User: The target is a bacterial BrnT family toxin: MEFEWDDDKSEACLRQRGFDFAYATQVFFDPGRTVLPDDRMIYGEVRYQVYGTVTGRLFVVVFTQRGGRFRIISARKANQREVKRYGRLQN

The starting nanobody, numbered sequentially along its chain, is: EVKLVESGGGLVQPGGSLRLSCAASGRLGSNAIMGWYRQTPGKQRDLVAGITNSGSTVYGDSVKGRFTISRDNTKNTVYLQMNSLKPEDTAVYYCAALEDVPGRSSRIDYWGQGTQVTVSS

A model of the two together, with the target as the first chain:
């Protein structure tokens, strides 16, 4: 599997939020991650959310699957509600 | 069915080096990512290093600059070169292959049996 993204979006994330998309891909290596469909974005392309911990902090990454590649659309730190719901829960 | 077999663990003095190997038998999906994780008693498994099929890598903060993950796709094997070992690196090291199935909100995860690394003066 490979990760891909729009470089300008990754750079904007780094400037605005303090991390880039390459850093955010660590969520996929979290054994406790949760992957959910992102029903808000079904036009033309199915999107997913992954909730995963990176260095003790929960992140949310929105991505699509394109063959053997996950395309990262956006990445952010999880809010308090999301941390409460996904931060310690293992299925 | 996939089996992961770790080897290369052992006892080493501080400042020493070890090289772990993880051989996958069976059919890994071409999209699976692989990684090394470590666990001490009473704690969760921590990511040590991870690698994609294309060779992109991630490292845990405590091992960055000391450990190197690499992959030999012809042997379906992942390696962890561990240099400048410290007593706090003592743990059971597990190899894993992780594959997400996004349409099902699920994942397929394979784990090895673990190999002990002990760093002791």
């Amino acid at each position: 599997m490979e990760f891909e993204w729009d470089d300008d979006k990754s750079e904007a994330c780094l400037r605005q939020r303090g991390f880039d998309f390459a850093y955010a891909t660590q969520v996929f290596f979290d054994p406790g991650r949760t992957v959910l469909p992102d029903d808000r974005m079904i036009y033309g392309e199915v999107r997913y959310q992954v909730y995963g911990t990176v260095t003790g902090r929960l992140f949310v990454v929105v991505f699509t699957q394109r063959g053997g590649r996950f395309r990262i659309i956006s990445a952010r730190k999880a809010n308090q509600r999301e941390v409460k719901r996904y931060g310690r829960l293992q299925n | 069915e996939v089996k992961l077999v770790e080897s290369g663990g052992g006892l080493v003095q501080p400042g020493g080096s070890l090289r772990l190997s993880c051989a996958a038998s069976g059919r890994l999906g071409s999209n699976a990512i692989m990684g090394w994780y470590r666990q001490t008693p009473g704690k969760q498994r921590d990511l040590v290093a991870g690698i994609t099929n294309s060779g992109s890598t991630v490292y845990g903060d405590s091992v960055k600059g000391r450990f190197t993950i690499s992959r030999d796709n012809t042997k379906n094997t992942v390696y962890l070169q561990m240099n400048s070992l410290k007593p706090e690196d003592t743990a059971v090291y597990y190899c894993a292959a992780l594959e997400d199935v996004p349409g099902r909100s699920s994942r397929i995860d394979y784990w090895g049996q673990g190999t002990q690394v002990t760093v002791s003066s």

Expert: All structures and binding effects here are computed rather than measured, so they may be mistaken.

User: What happens with E99->D/D109->F in the binder's CDR3?

Expert: Predicted affinity falls sharply, so the starting design remains the running best. Binder D109 originally forms a salt bridge with target R33, which E99 only grazes. The mutant cannot be placed reliably, leaving its contacts unknown. A bulky ring may suit this polar spot poorly, but either edit could be responsible.

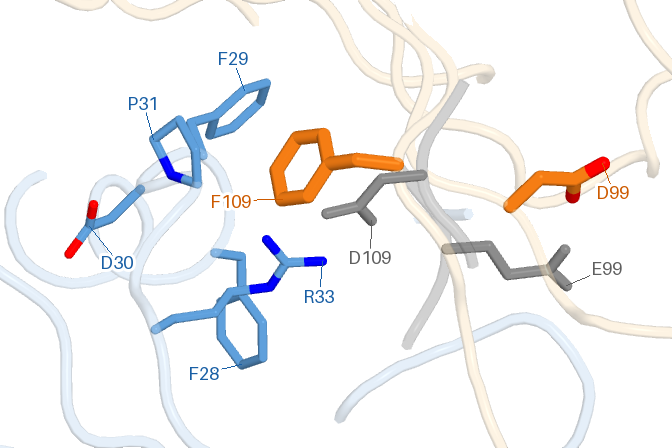
E99->D/D109->F is overlaid on the earlier pose near target F28, F29, D30, P31 and R33, with old side chains gray, new ones orange and target residues blue. Dashes in these pictures mark polar contacts in a single prediction; the text counts only contacts that most of the models share.

User: What about N53->Q/Y59->L in CDR2?

Expert: Predicted affinity holds level, and neither edit is kept. At binder position 53, both amides only brush the target's N-terminus, while leucine at 59 loses tyrosine's faint contact with target Q26. Binder S54 gains a backbone hydrogen bond with target E2, without evident benefit.

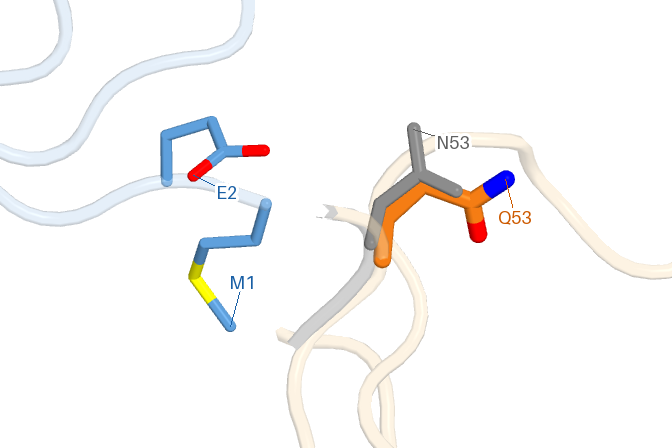
N53->Q is shown beside target M1 and E2.

User: And V101->F in CDR3?

Expert: Predicted affinity rises, making this mutant the running best. Neither valine nor the larger phenylalanine has a consistent contact with the target in these structures, so the contacts do not explain the gain.

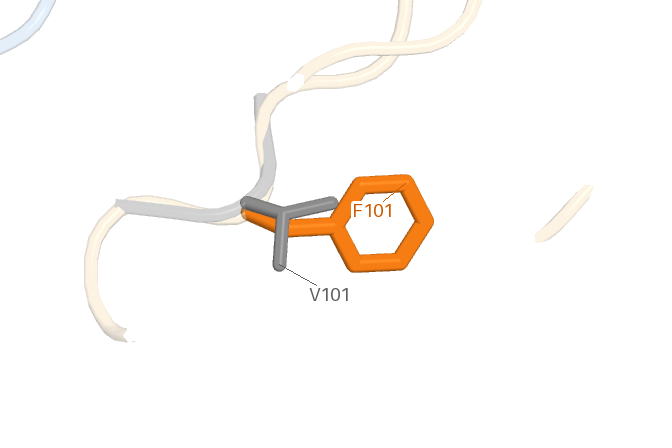
V101->F is shown with no target residue near enough to draw.

User: With F101 in place, how does T52->L in CDR2 fare?

Expert: There is a large fall in predicted affinity, and T52 stays. This binder threonine hydrogen-bonds to the backbone of target M1 and rests against F3. Leucine reaches target F3 and F29 but has no hydroxyl for that bond. Elsewhere, binder S30 loses its backbone bond with target M1, and binder L98 its packing against target R33. The site seems to prefer a small polar side chain.

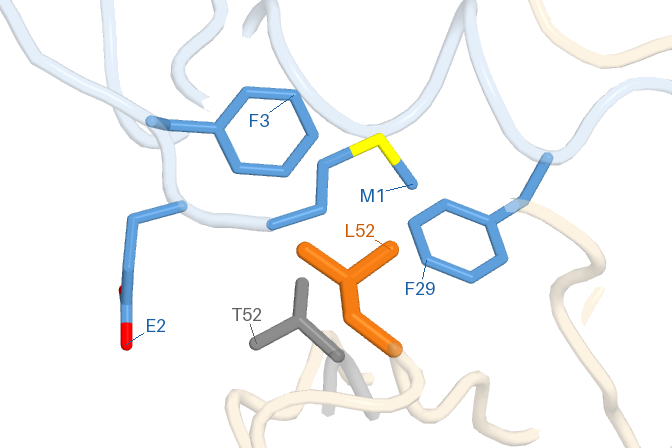
T52->L appears with target M1, E2, F3 and F29.

User: What does L98->E do in CDR3?

Expert: Predicted affinity falls, so the edit is dropped. Binder L98 lies against target F29 and R33, whereas glutamate makes a salt bridge with R33 and gives up F29. Binder Y37 also loses its packing with target F29, and binder T52 with target F3. New hydrogen bonds to target M1 and Y23 do not compensate, suggesting that nonpolar packing at 98 is worth more than a charge pair.

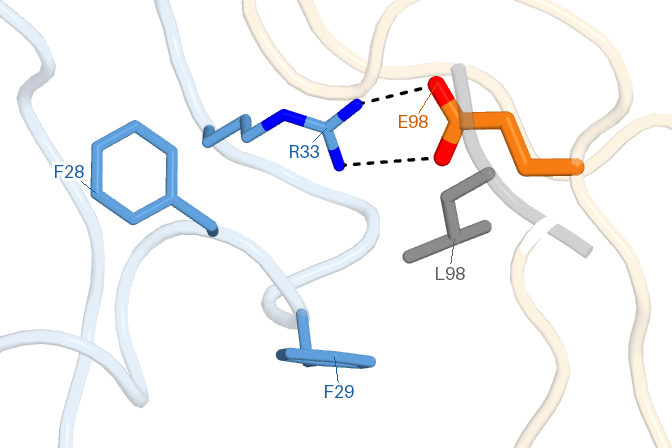
L98->E is drawn with target F28, F29 and R33.

User: How about S54->G/D109->N, in CDR2 and CDR3?

Expert: The pair raises predicted affinity and joins F101 in the running best. Binder N109 replaces the salt bridge to target R33 with a hydrogen bond, and also sits against target P31 and bonds to its backbone. Unlike a carboxylate, its amide can donate hydrogen bonds. Binder G54 loses serine's packing against target E2, while binder N53 and E99 gain backbone bonds with target M1 and R33, respectively. Either edit could supply the gain.

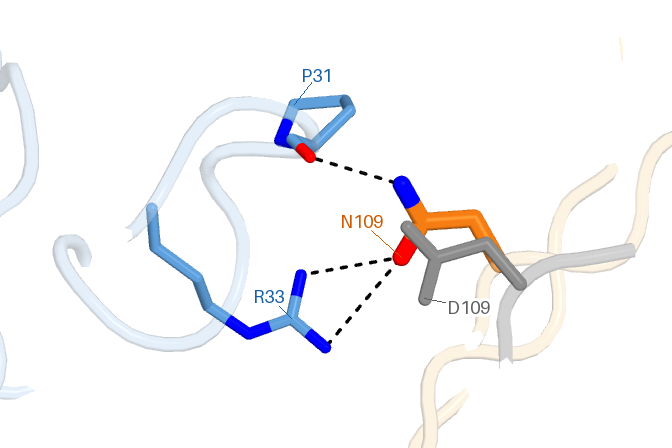
D109->N is shown next to target P31 and R33.

User: Does P102->F in CDR3 change anything?

Expert: Predicted affinity is about the same, so P102 stays. The phenyl ring keeps proline's contacts with target Y48, F63 and F70 and adds V35. However, binder D100 loses contact with target F70, and the hydrogen bonds around target M1 rearrange. These changes may cancel out.

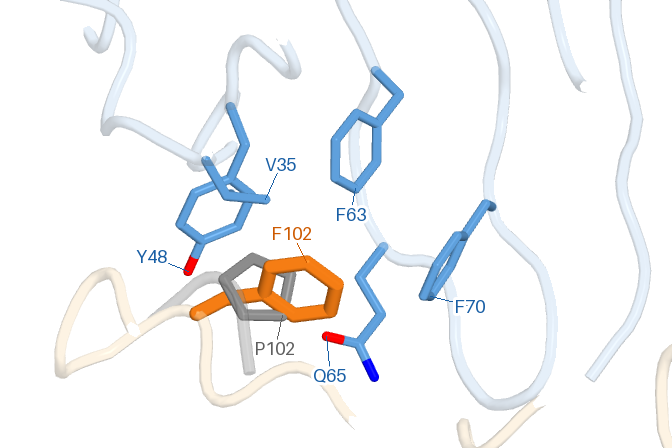
P102->F appears among target V35, Y48, F63, Q65 and F70.

User: What comes of T52->L/V58->Q in CDR2?

Expert: Predicted affinity falls, and both edits are discarded. Binder L52 extends beyond target F3 to M1, E2 and F29. Binder Q58 retains valine's contacts with target Q26 and F29, adding hydrogen bonds to T25 and the A22 backbone. Binder G55 and S56 gain bonds to target E2, but binder N53 loses its backbone bond with target M1. The richer contacts do not explain the fall, though leucine is suspect given its earlier result alone.

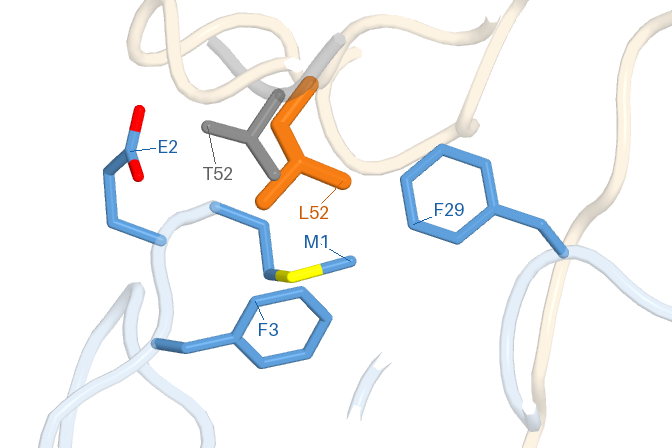
T52->L is viewed against target M1, E2, F3 and F29.

User: And I33->L in CDR1?

Expert: It leaves predicted affinity essentially unchanged and is not kept. Both side chains nestle against target M1, F28 and F29, with leucine also reaching F3. This hydrophobic patch appears to accept either shape.

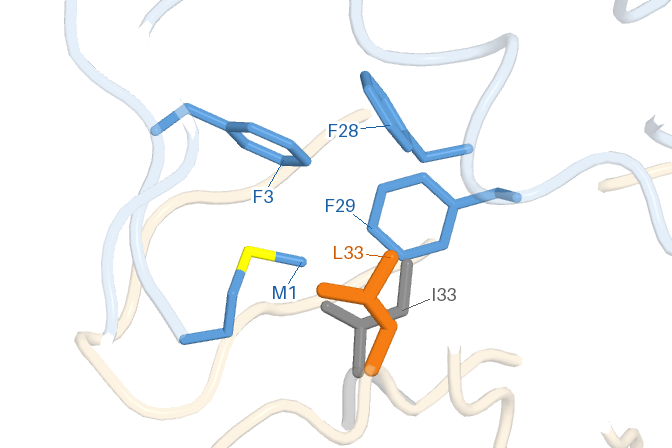
I33->L is shown with target M1, F3, F28 and F29.

User: What about G50->I/L98->W/D100->E/P102->M, across CDR2 and CDR3?

Expert: Predicted affinity falls steeply, and the running best stands. Beforehand, binder G50 grazes target F29, and binder L98 lies against target F29 and R33. Binder D100 pairs with target R33, while binder P102 meets target Y48, F63 and F70. The mutant has no dependable pose. Every edit adds bulk, so crowding is plausible, but none can be singled out.

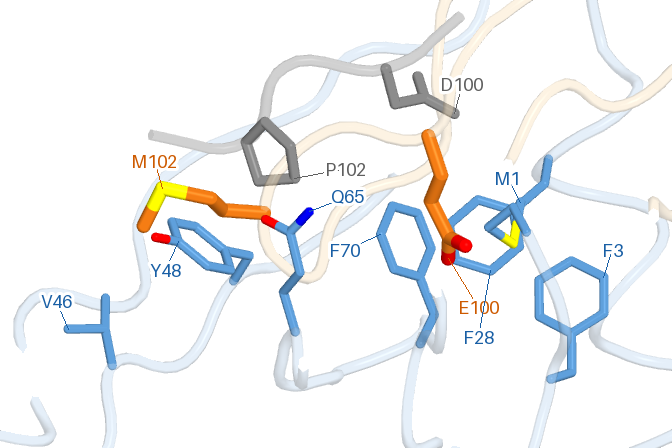
D100->E/P102->M is overlaid on the earlier pose with target M1, F3, F28, V46, Y48, Q65 and F70.

User: And G50->I/G54->M/E99->K/G103->W, in the same loops?

Expert: This mutant falls far below the running best in predicted affinity and is set aside. The binder glycines only skim the target, and binder E99 has a backbone bond with target R33. No reliable placement emerges to show new contacts. Replacing glycines may crowd or strain the loops, and lysine may repel R33. Sharing G50->I with the previous mutant does not establish that edit as the cause.

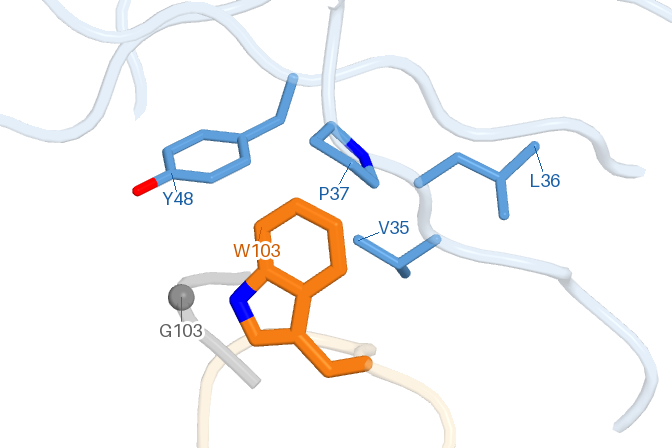
G103->W is superimposed on the earlier pose beside target V35, L36, P37 and Y48.

User: How does I33->L/N53->T, in CDR1 and CDR2, compare?

Expert: Predicted affinity hardly moves, and neither edit carries forward. Binder L33 again adds target F3 to its contacts. Binder T53 preserves the backbone pairing with target M1 and bonds further to that backbone, with no apparent advantage.

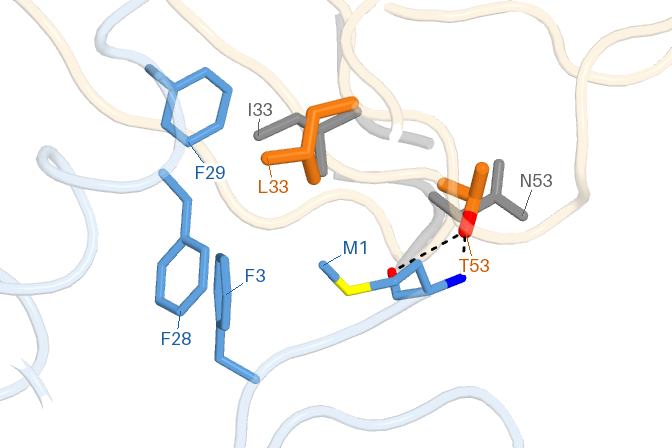
I33->L/N53->T appears with target M1, F3, F28 and F29.

User: What happens with N53->T/D100->G/P102->T/G103->P, in CDR2 and CDR3?

Expert: Predicted affinity rises, and all four edits enter the running best. Where binder G103 only brushes target Y48, proline lays its nonpolar ring against V35, L36, P37 and Y48. Binder T102 keeps target Y48 but releases F63 and F70. Binder G100 trades the salt bridge with target R33 for a backbone hydrogen bond and also leaves F70. Binder T53 still bonds to the target M1 backbone.

Elsewhere, binder N31 gains a bond to the target G67 backbone, and binder R107 no longer holds its positive charge near target R33. Relocating glycine and proline may reshape CDR3 for a closer fit, though the credit belongs to the set.

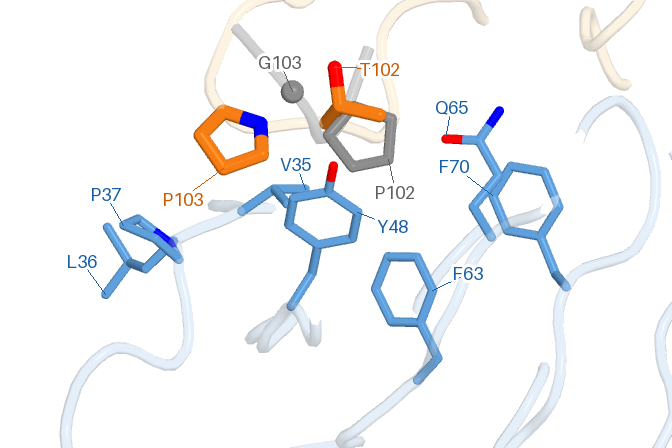
P102->T/G103->P is drawn with target V35, L36, P37, Y48, F63, Q65 and F70.

User: From there, what does G54->R in CDR2 do?

Expert: Predicted affinity stays level, so G54 remains. Glycine's backbone bond with target M1 gives way to arginine resting against M1 and E2, without a salt bridge. Binder S56 also loses contact with target F3. The exchange appears roughly even.

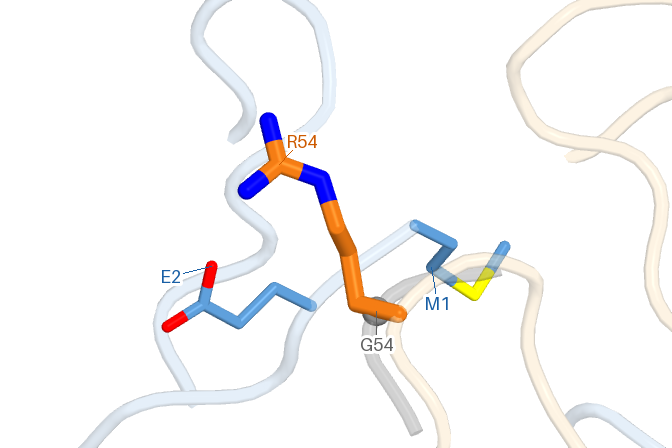
G54->R is shown beside target M1 and E2.

User: And I33->L/S56->F, in CDR1 and CDR2?

Expert: There is no clear shift in predicted affinity, and the pair is dropped. Binder L33 keeps target M1, F28 and F29, while binder F56 spreads beyond serine's contact with target F3 to W5, A22 and T25. Binder S30 regains its bond with target M1, but binder N31 loses target G67 and F70, and binder V58 loses target T25, perhaps offsetting the gains.

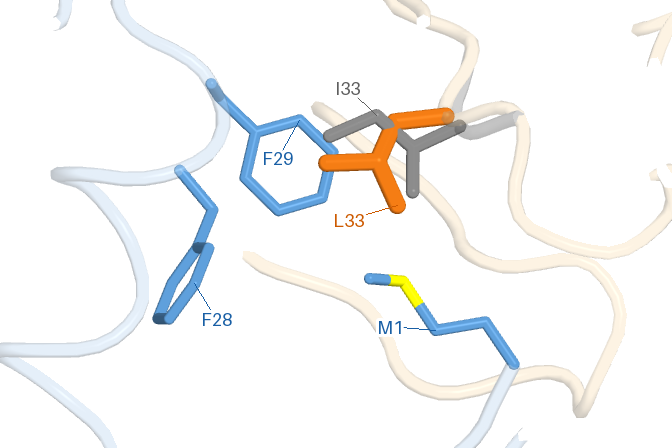
I33->L is pictured with target M1, F28 and F29.

User: What about T53->V in CDR2?

Expert: Predicted affinity is much the same, and T53 is retained. Swapping the hydroxyl for a methyl removes the hydrogen bond to the target M1 backbone, leaving only a glancing contact. That bond therefore seems dispensable.

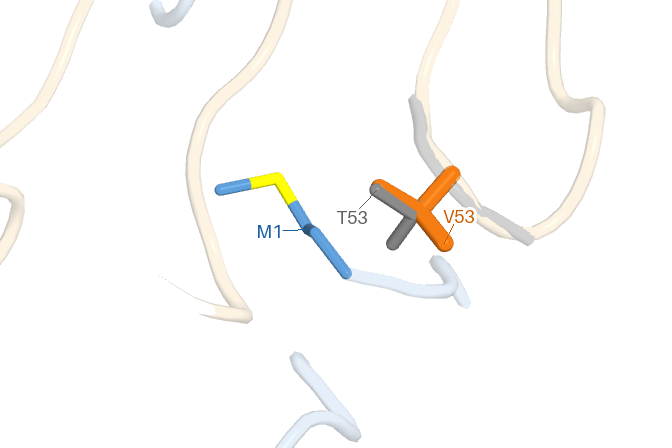
T53->V is shown next to target M1.

User: How does L98->V in CDR3 fare?

Expert: Predicted affinity falls, so L98 stays. Leucine sits firmly against target F29 and R33, whereas the shorter valine merely grazes F28 and R33. Binder N31 also loses its bond to target G67. Together with the glutamate result, this suggests that position 98 needs both reach and nonpolar character.

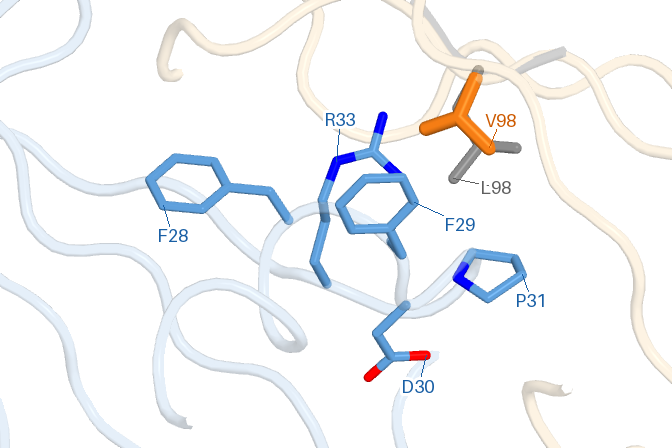
L98->V appears with target F28, F29, D30, P31 and R33.

User: And T53->N/G54->S/F101->V/P103->G, which restores those starting residues?

Expert: Predicted affinity falls a long way, leaving the running best unchanged. By now binder F101 contacts target M1, F28, R33 and F70, and valine loses F28. Glycine at binder 103 gives up proline's packing, only skimming target V35 and Y48. Binder T102 shifts from target Y48 to F70, and binder N31 and G100 lose their hydrogen bonds. Since binder N53 and S54 still bond to target M1, lost CDR3 packing is the likelier cause, although the edits are not separated here.

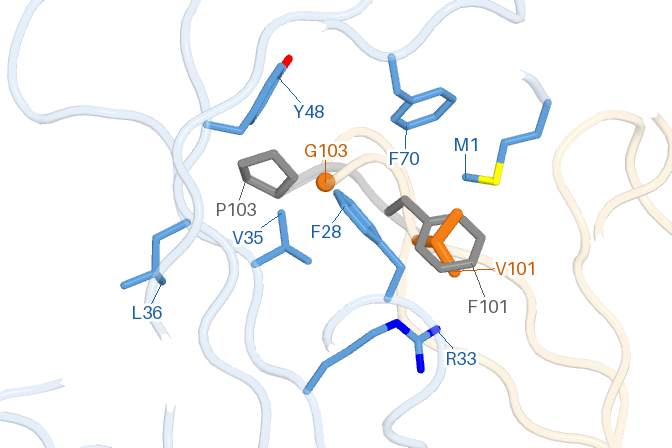
F101->V/P103->G is drawn with target M1, F28, R33, V35, L36, Y48 and F70.

User: Which design is best overall?

Expert: It carries N53->T/S54->G/D100->G/V101->F/P102->T/G103->P/D109->N, with a confidently modelled interface and predicted affinity far above the start. Its sequence is: EVKLVESGGGLVQPGGSLRLSCAASGRLGSNAIMGWYRQTPGKQRDLVAGITTGGSTVYGDSVKGRFTISRDNTKNTVYLQMNSLKPEDTAVYYCAALEGFTPRSSRINYWGQGTQVTVSS

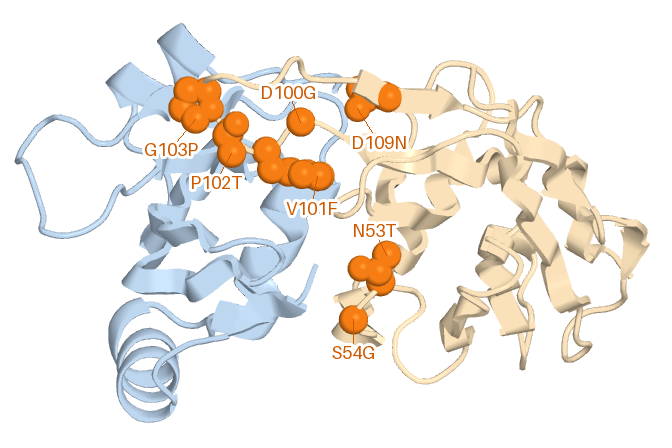
The whole final complex shows the target in pale blue and the binder in pale orange, with side chains that differ from the start as orange spheres.

User: What does this target want from a binder?

Expert: The predictions favor nonpolar cover for target F28 and F29, supplied by binder I33, L47, V58 and L98. Position 33 accepts isoleucine or leucine, while 98 prefers leucine among the residues tried. They also favor an aromatic binder F101 near target F28 and F70, and a CDR3 combining G100, T102 and P103, with proline against target V35 to P37 and Y48.

Around that packing, they favor hydrogen bonds to the target's backbone: small, polar binder T52 to target M1, binder Y37 to target F29, and binder R107 and the neutral amide N109 to target P31. Target R33 can be held without salt bridges, and binder positions 53, 54 and 56 tolerate some variety.

The predictions disfavor leucine at binder 52, a shorter or acidic residue at 98, and the combinations that put bulky residues at 50 or 109. Extra contacts alone often fail to raise predicted affinity.